Interviewer: The target is a universal stress protein from Flavobacteriales, and the binder is an 81-residue miniprotein.

The target sequence is: MKTIVLPIDFSERSEFLIDEAVKFAKEVNAKISLIHVAPLDIGFAIGDMGFQYFPEVEKSEIKEELLQLSRLEQRVTSQNIQCDHLLKQGDAASIILEYAEEKNADYLVIGSHGRSGMYDVFIGSLTKSITKKSTIPVLVVPIQQ

The starting binder is: SETPVEKEIDRVLDQIFEIADRENIPRIFIRSRGGGAAVNIFFPDGKRARIAKIASGLNEEEKDEVFLEVIRRALAYLRSR

Backbone model:
């Protein structure tokens, strides 16, 4: 059984990307490993002393992202594809590439863009980083908004 | 610390992805490493195009140069359709 690593950013396009990855997984007889890389500053916010780290904000945000990953995992398994998930914090490109190696993945599946709006350029930067550095084939799913 | 080749790869990939998004191309397989480089384009009508170069024994800079050549050819194909 082959393994697909699928990075997720929780955009409104994430379910479309998952459904396309499920179609591909059926074609190549693969399981899907979901990964989300949260930013290192997820627990920082404006407080009484300016920009501060709040451990409870970090815990709440991480908990919410884990719930979202679990919901998306259920979307994959409800379509009869084996699936697991992982949440990490750090540099997304490095972590995703390392994870693909650890899983002995056969494919990476990634969208051409992530979040909508003018910040799509930064998410497209992750896609470019993955495609030029991956040691395994990358399926890019173009996503029009 | 990005080389000129890496920067050019980024520019070409931007243009490929922009065209693919605009034209609703459903899938693009990209292989930048492992016996050369390849781009496989799947069109909405079910037609496919493959642009590839087989190469072995390359250092990392030479792998980037082969990848750039392949994606430049893929971009030219997309623009000429």
């Amino acid at each position: 059984m082959k393994t697909i690593v699928l990075p997720i950013d929780f955009s409104e396009r994430s379910e479309f990307l998952i459904d396309e990855a499920v179609k591909f997984a059926k074609e190549v007889n693969a399981k899907i490993s979901l990964i989300h890389v949260a930013p290192l500053d997820i627990g920082f916010a404006i407080g009484d002393m300016g920009f501060q780290y709040f451990p409870e904000v970090e815990k709440s945000e991480i908990k919410e992202e884990l719930l979202q990953l679990s919901r998306l995992e259920q979307r994959v398994t409800s379509q009869n594809i084996q699936c697991d998930h992982l949440l990490k914090q750090g540099d997304a490109a490095s972590i995703i590439l390392e994870y693909a190696e650890e899983k002995n993945a056969d494919y990476l599946v990634i969208g051409s863009h992530g979040r909508s709006g003018m910040y799509d350029v930064f998410i497209g930067s992750l896609t470019k980083s993955i495609t030029k550095k991956s040691t395994i084939p990358v399926l890019v799913v173009p996503i029009q908004q | 610390s990005e080389t000129p080749v890496e920067k050019e790869i980024d520019r070409v990939l931007d243009q490929i992805f922009e065209i693919a998004d605009r034209e609703n191309i459903p899938r693009i397989f990209i292989r930048s490493r492992g016996g050369g480089a390849a781009v496989n384009i799947f069109f909405p009508d079910g037609k496919r195009a493959r642009i590839a170069k087989i190469a072995s024994g390359l250092n990392e800079e030479e792998k980037d140069e082969v990848f750039l050549e392949v994606i430049r050819r893929a971009l030219a194909y997309l623009r000429s359709r």

Where do they meet?

Designer: The binder's first strand pairs with the target strand running from Val138 to Val141. Its first helix lies against the target helix carrying Lys128 and Lys132 and reaches the loops around His113 and Pro142. All the structures and outcomes here are computed predictions, with nothing measured at the bench. Each variant is compared with the baseline, meaning the best design so far.

Interviewer: What does P26F do?

Designer: Binder Pro26, in the first strand, only grazes target Val140, Val141 and Pro142. With phenylalanine there, predicted affinity is much lower. The ring rests on target Phe16, while binder Asp21 loses its hydrogen bonds to target Ser112 and His113 and meets Gln144. Those lost bonds may outweigh the new packing.

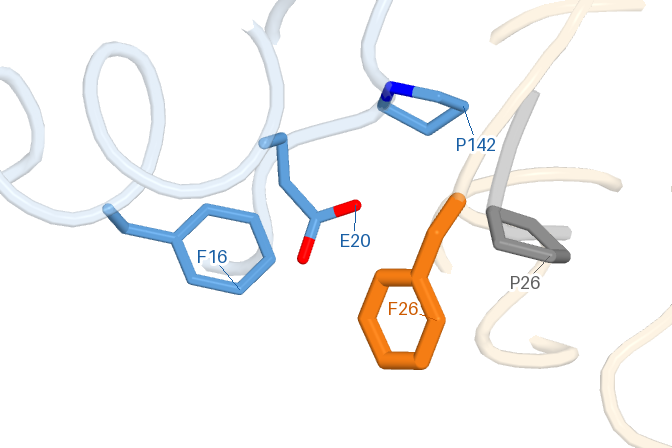
P26F near target Phe16, Glu20 and Pro142, with the old side chain gray, the new one orange and target residues blue. Only one of the repeated predictions is pictured each time, with dashes for its possible hydrogen bonds; the description keeps to bonds found in a majority of the models.

Interviewer: And I25Y, next door?

Designer: Binder Ile25 sits in a loop, just brushing target Pro142. The variant scores far below the baseline. No reliable bound arrangement emerges, and so faint an original contact doesn't explain why.

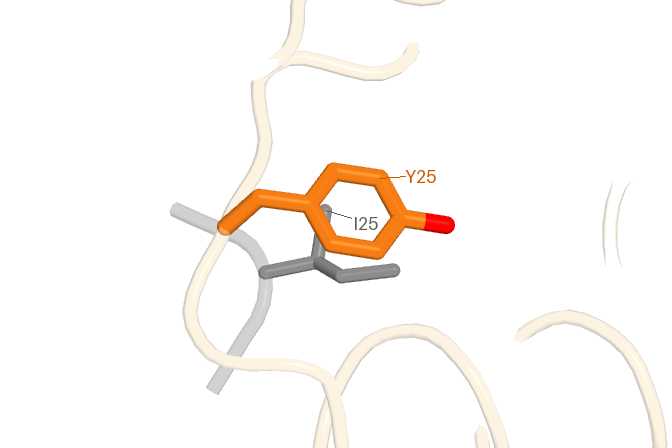
I25Y, with no target residue close enough to be drawn.

Interviewer: What about reversing a charge with D10K?

Designer: Asp10, on the binder's first helix, lies against target Lys128 and forms a salt bridge with Lys132. The substitution is predicted to destabilize the complex severely. The binder's placement becomes uncertain, probably because attraction to those lysines turns into repulsion.

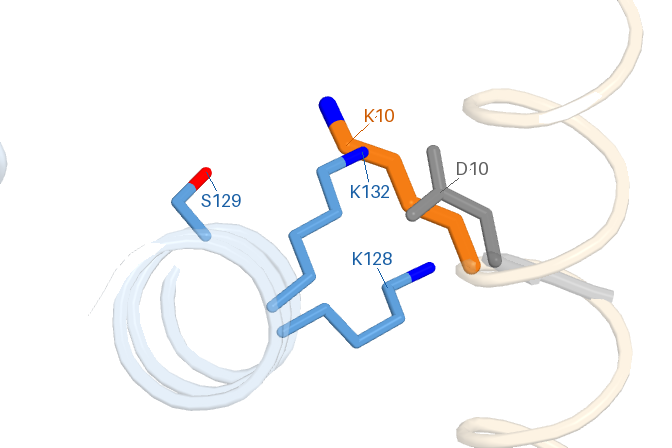
D10K overlaid on the earlier design's pose, with target Lys128, Ser129 and Lys132.

Interviewer: How do D21N and P26K fare together?

Designer: Binder Asp21 hydrogen-bonds to target Ser112, His113 and the backbone of Ile143, while binder Pro26 skims the target strand. Predicted affinity is about unchanged, so neither substitution is kept. Asn21 retains only the His113 bond, and Lys26 grazes target Pro142. An amide of aspartate's size may be a passable substitute, though the two changes could also offset each other.

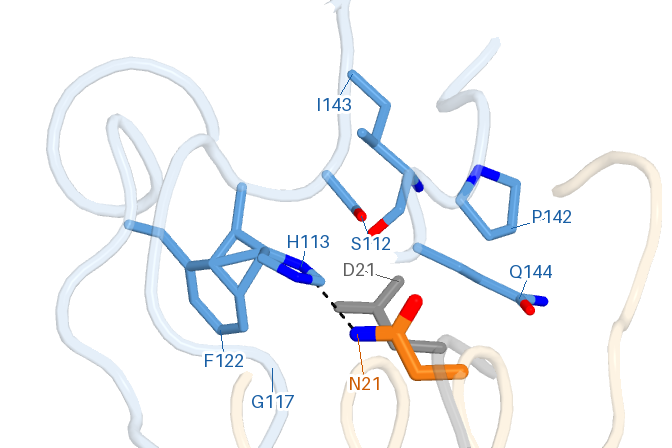
D21N among target residues including Ser112, His113 and Ile143.

Interviewer: What happens with E2M?

Designer: Glu2, in the binder's opening loop, makes a salt bridge with target Lys132. This variant scores about level with the baseline and isn't carried forward. Met2 hardly reaches the lysine, and binder Leu13 gains contact with target Thr131. The bridge seems dispensable, perhaps because binder Asp10 also pairs with Lys132.

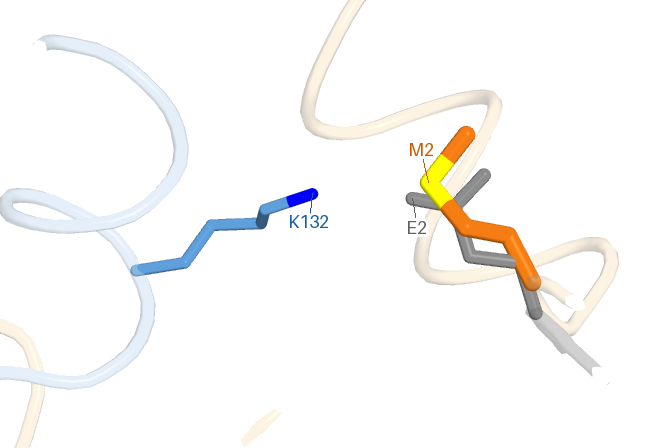
E2M beside target Lys132.

Interviewer: And A20G?

Designer: Ala20, in the binder's first helix, sets its methyl group against target Pro142. The glycine variant is expected to be a much weaker binder, and it has no well-defined position on the target. Glycine removes that methyl and tends to loosen helices, and either effect could be responsible.

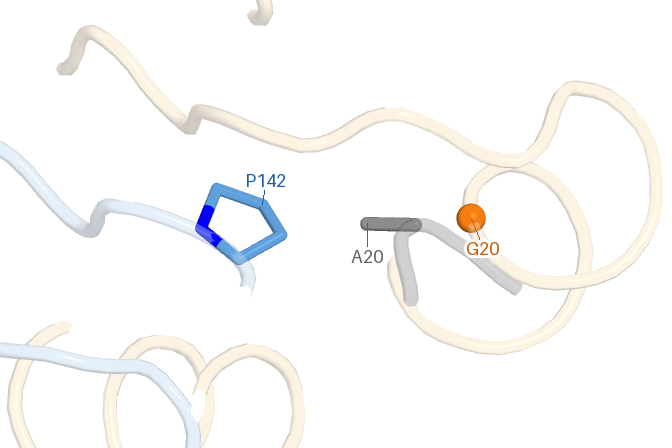
A20G placed on the earlier design's pose, next to target Pro142.

Interviewer: Suppose A20G comes with R27K.

Designer: Besides the Ala20 contact with target Pro142, that involves binder Arg27, a strand residue that lies on target Phe24 and Leu139 and forms a salt bridge with target Glu27. The pair scores far below the baseline, with no dependable placement. Since A20G does that alone, little can be said about the lysine except that it brings no rescue.

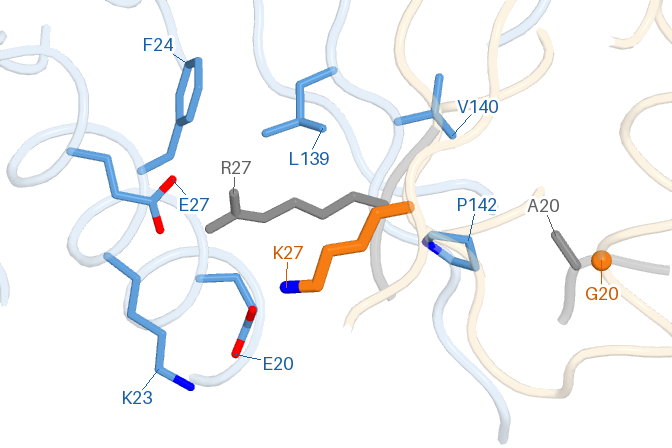
R27K and A20G overlaid on the earlier design's pose, with target residues including Phe24, Glu27, Leu139 and Pro142.

Interviewer: What does R33Y change?

Designer: Arg33, in the loop after the binder's first strand, leans on target Ser134 and Thr135. Tyrosine is predicted to destabilize the complex greatly. It finds no lasting contact, and binder Ser32 lets go of target Thr131 and Lys132, although binder Arg31 picks up target Pro137. A stiff ring may unsettle this end of the strand.

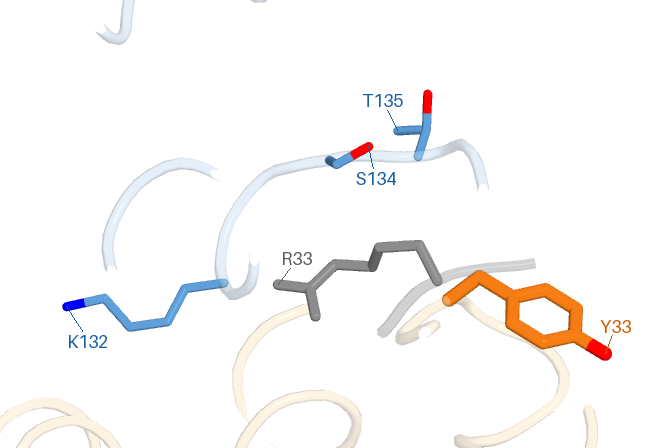
R33Y with target Lys132, Ser134 and Thr135.

Interviewer: How about D21E with I28K?

Designer: Binder Asp21 bonds to the target loops at Ser112, His113 and Ile143, and binder Ile28 pairs backbone to backbone with target Val140. Predicted affinity is far lower, and the docking is unresolved. Glutamate may overreach its partners, or lysine may bring charge into a largely hydrophobic patch, but this variant can't separate the two.

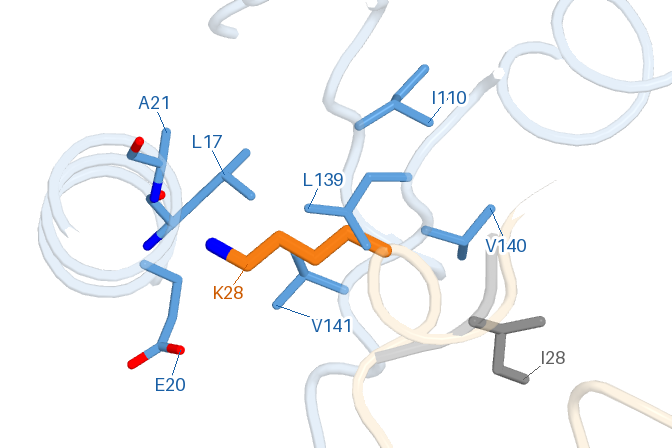
I28K set on the earlier design's pose, with target residues including Leu139, Val140 and Val141.

Interviewer: And R33L?

Designer: This again replaces the binder arginine lying along target Ser134 and Thr135. It is expected to be a far weaker binder, with no trustworthy bound structure. Both leucine and tyrosine do poorly, which suggests that this polar spot prefers arginine's flexible reach or its charge.

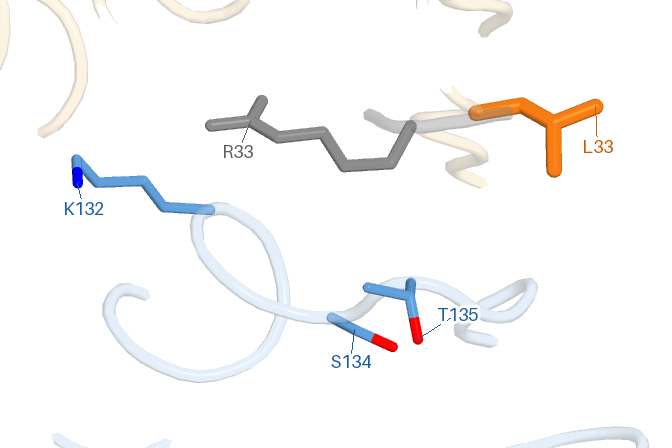
R33L near target Lys132, Ser134 and Thr135.

Interviewer: What comes of E61K with D64N?

Designer: Glu61 and Asp64 are on the binder's second helix, and neither has a persistent target contact. The variant scores above the baseline and takes its place. Lys61 and Asn64 make no steady contact either, so the interface doesn't explain the gain. Reducing the negative charge of an acidic stretch might help the binder's fold or its overall electrostatics, but neither substitution can be credited alone.

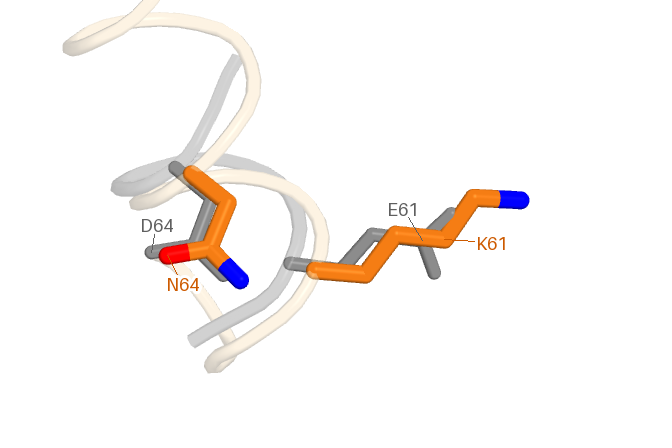
E61K and D64N, with no target residue near enough to be drawn.

Interviewer: What does P26F do on this baseline?

Designer: Binder Pro26 still only skims target Val140, Val141 and Pro142. This time the substitution is predicted to stabilize the complex, and it is kept. Phe26 lightly touches target Glu20 and Pro142 instead of resting on Phe16, and binder Asp21 keeps its hydrogen bonds, which may account for the reversal. How the second-helix changes allow this is unclear, but the same substitution can evidently go either way depending on its background.

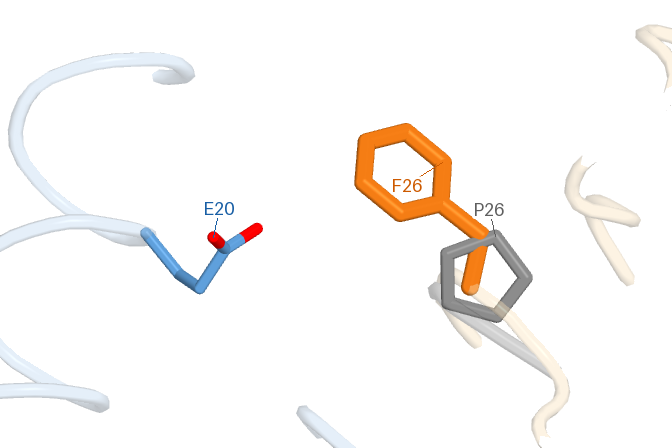
P26F beside target Glu20.

Interviewer: Then what about F26K plus I28W?

Designer: Binder Phe26 has those light contacts, and binder Ile28 has its backbone bond to target Val140. Together the substitutions score far below the baseline. Lys26 forms a salt bridge with target Glu20, and Trp28 spreads over target Phe24, Tyr107 and Pro137 through Leu139. But the binder shifts, pulling its Ala20 off target Pro142 and breaking the bond from its Asp21 to target Ile143. The new contacts apparently don't repay those losses.

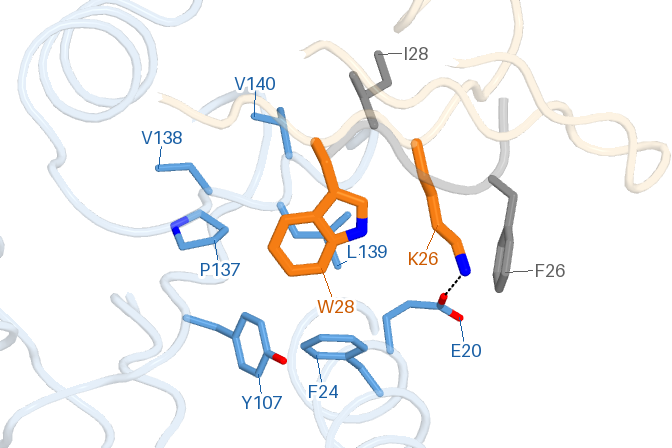
I28W and F26K with target residues including Glu20, Phe24, Tyr107 and Leu139.

Interviewer: How does A20G behave in the present background?

Designer: Binder Ala20 still sits against target Pro142. Once more, predicted affinity is much lower and the binder has no settled placement. Seeing this in both backgrounds supports a role for the methyl group, whether in packing or in helix stability.

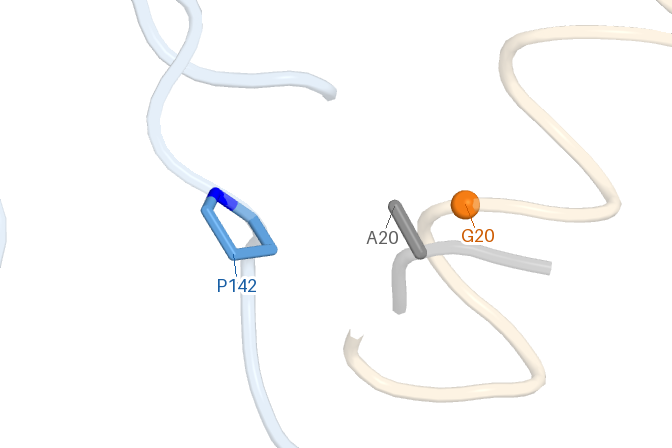
A20G next to target Pro142.

Interviewer: What about F67D?

Designer: Phe67 reaches from the binder's second helix to lie against target Lys132. Aspartate is predicted to destabilize the complex badly, leaving the binding mode undefined. An acid near a lysine sounds attractive, but the ring probably covers the lysine's hydrocarbon stem and may support the binder's core as well.

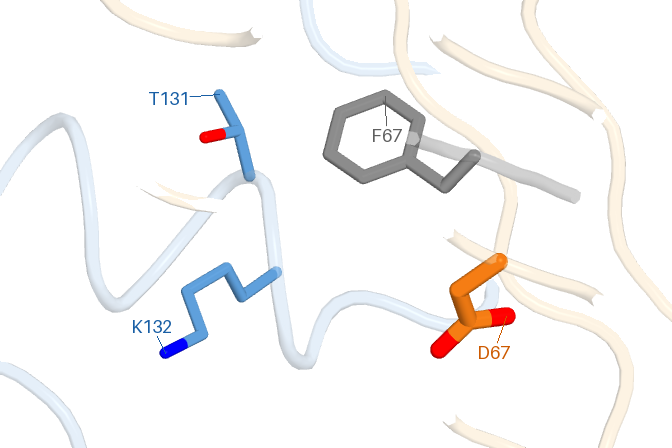
F67D with target Thr131 and Lys132.

Interviewer: And F17Y, which adds a hydroxyl?

Designer: Phe17, on the binder's first helix, nestles among target Ser112, Thr127 and Val140. The tyrosine variant is expected to be a much weaker binder. It retains Thr127 and Val140 but loses Ser112. That small change doesn't fully explain the drop, though the hydroxyl may be crowded or buried without a partner.

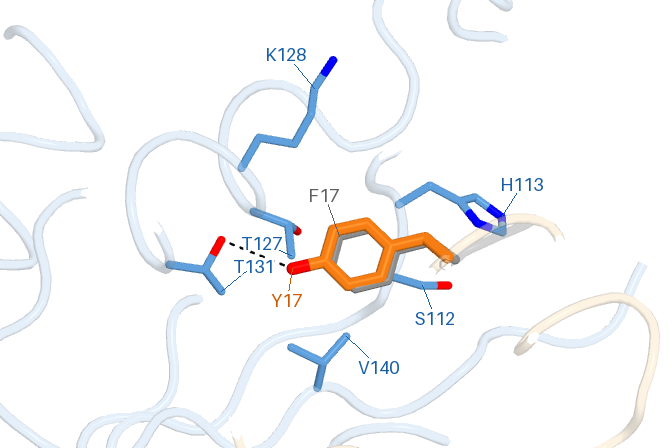
F17Y among target residues including Ser112, Thr127 and Val140.

Interviewer: What is the effect of D21H?

Designer: Binder Asp21 hydrogen-bonds to target Ser112 and His113, and both touches Ile143 and bonds to its backbone. Histidine scores far below the baseline. It holds on to Ile143 and reaches target Val121, but the Ser112 and His113 bonds vanish, and binder Phe17 leaves target Thr127. New backbone bonds at target Ser134 don't compensate. The ring is probably too bulky where asparagine could still bond to His113.

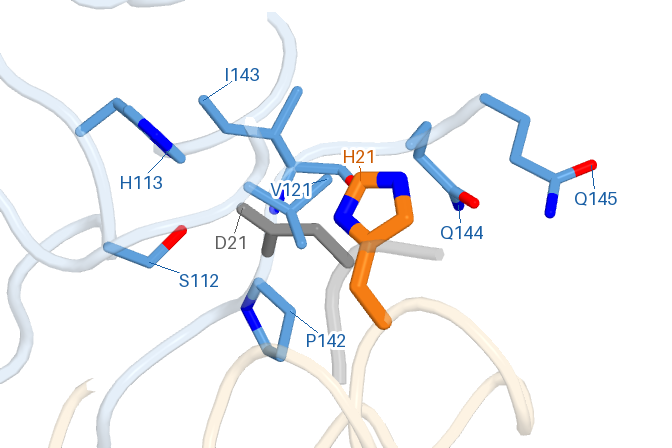
D21H with target residues including Ser112, His113, Val121 and Ile143.

Interviewer: How does D10L fare?

Designer: Binder Asp10 contacts target Lys128 and pairs with the charge of Lys132. With leucine, predicted affinity is far lower, and no clear docking emerges. Since a neutral side chain suffers as well as a positive one, the acid itself seems to matter, beyond simply avoiding repulsion.

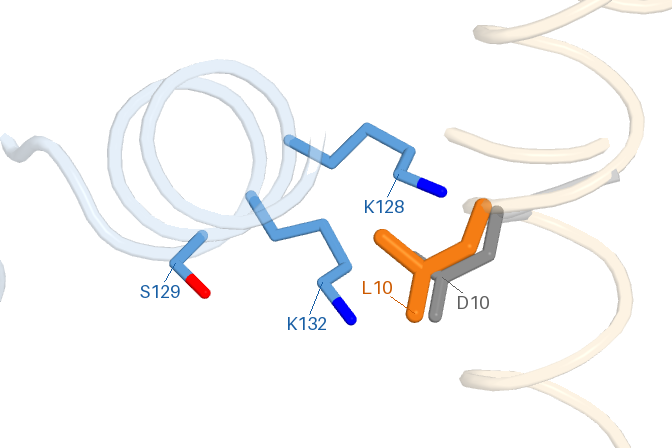
D10L superimposed on the earlier design's pose, with target Lys128, Ser129 and Lys132.

Interviewer: What happens with R27F?

Designer: Binder Arg27 lies across target Phe24 and Leu139 and has its salt bridge to target Glu27. The variant is expected to be a stronger binder and becomes the baseline. The binder shifts, and its strand pairing slips by one residue: Phe27 takes over the backbone bond to target Val140 from Ile28. Binder Phe26 now settles onto target Glu20 and Leu139, and binder Phe17 gains target Lys128, while binder Ala20 leaves target Pro142. The benefit likely comes from this rearrangement, since the new ring shows no target packing of its own.

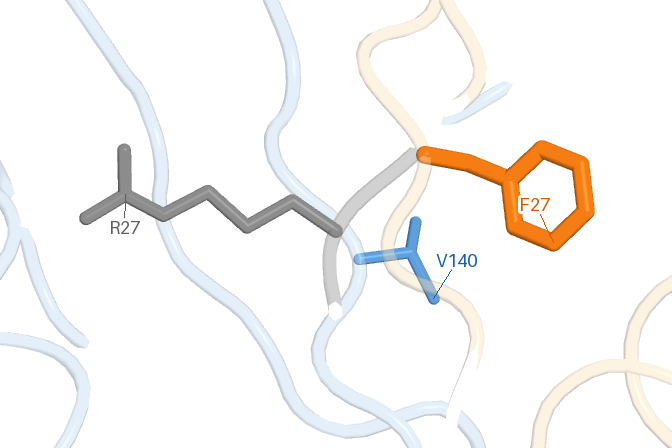
R27F with target Val140, the old binder overlaid on the new pose.

Interviewer: Which design comes out best overall?

Designer: The one carrying P26F, R27F, E61K and D64N. Its predicted affinity is far higher than the starting design's, and its interface is modelled with confidence.

Its sequence is: SETPVEKEIDRVLDQIFEIADRENIFFIFIRSRGGGAAVNIFFPDGKRARIAKIASGLNEKEKNEVFLEVIRRALAYLRSR

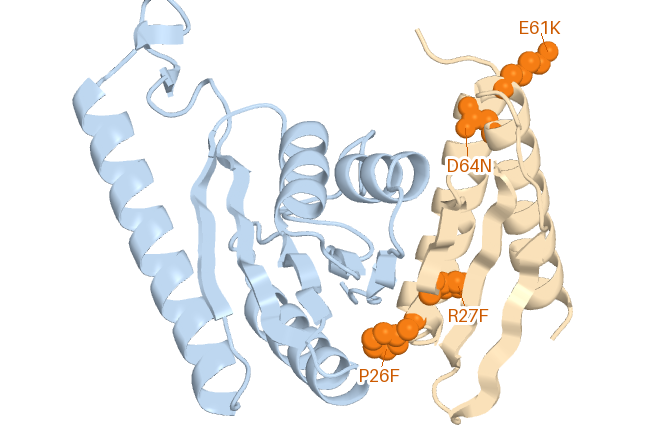
The whole final complex, with the target pale blue, the binder pale orange and side chains that differ from the start as orange spheres.

Interviewer: So what does this target want from a binder?

Designer: The predictions favor a hydrophobic strand that pairs with the target's backbone. In the best design, binder Phe27 and Phe29 bond to target Val140 and Val138, while binder Phe26, Ile28 and Ile30 cover the surface around target Leu139, Phe24 and Pro137.

Target Lys128 and Lys132 are best met with both charge and packing: acids at binder positions 10 and 14, with Ile9, Leu13 and Phe67 alongside. Binder position 17 favors phenylalanine over tyrosine, and position 21 a compact hydrogen-bonding side chain such as aspartate, facing target Ser112 and His113. Away from the interface, the binder's Lys61 and Asn64 are favored as a pair.

The predictions argue against removing the binder's acid at 10, putting an acid at 67 or adding bulk at 21. They also disfavor glycine at 20, tyrosine at 25, and tyrosine or leucine at 33, though those results precede the strand shift. Above all, they discourage new contacts that come at the cost of the hydrogen bonds around binder Asp21.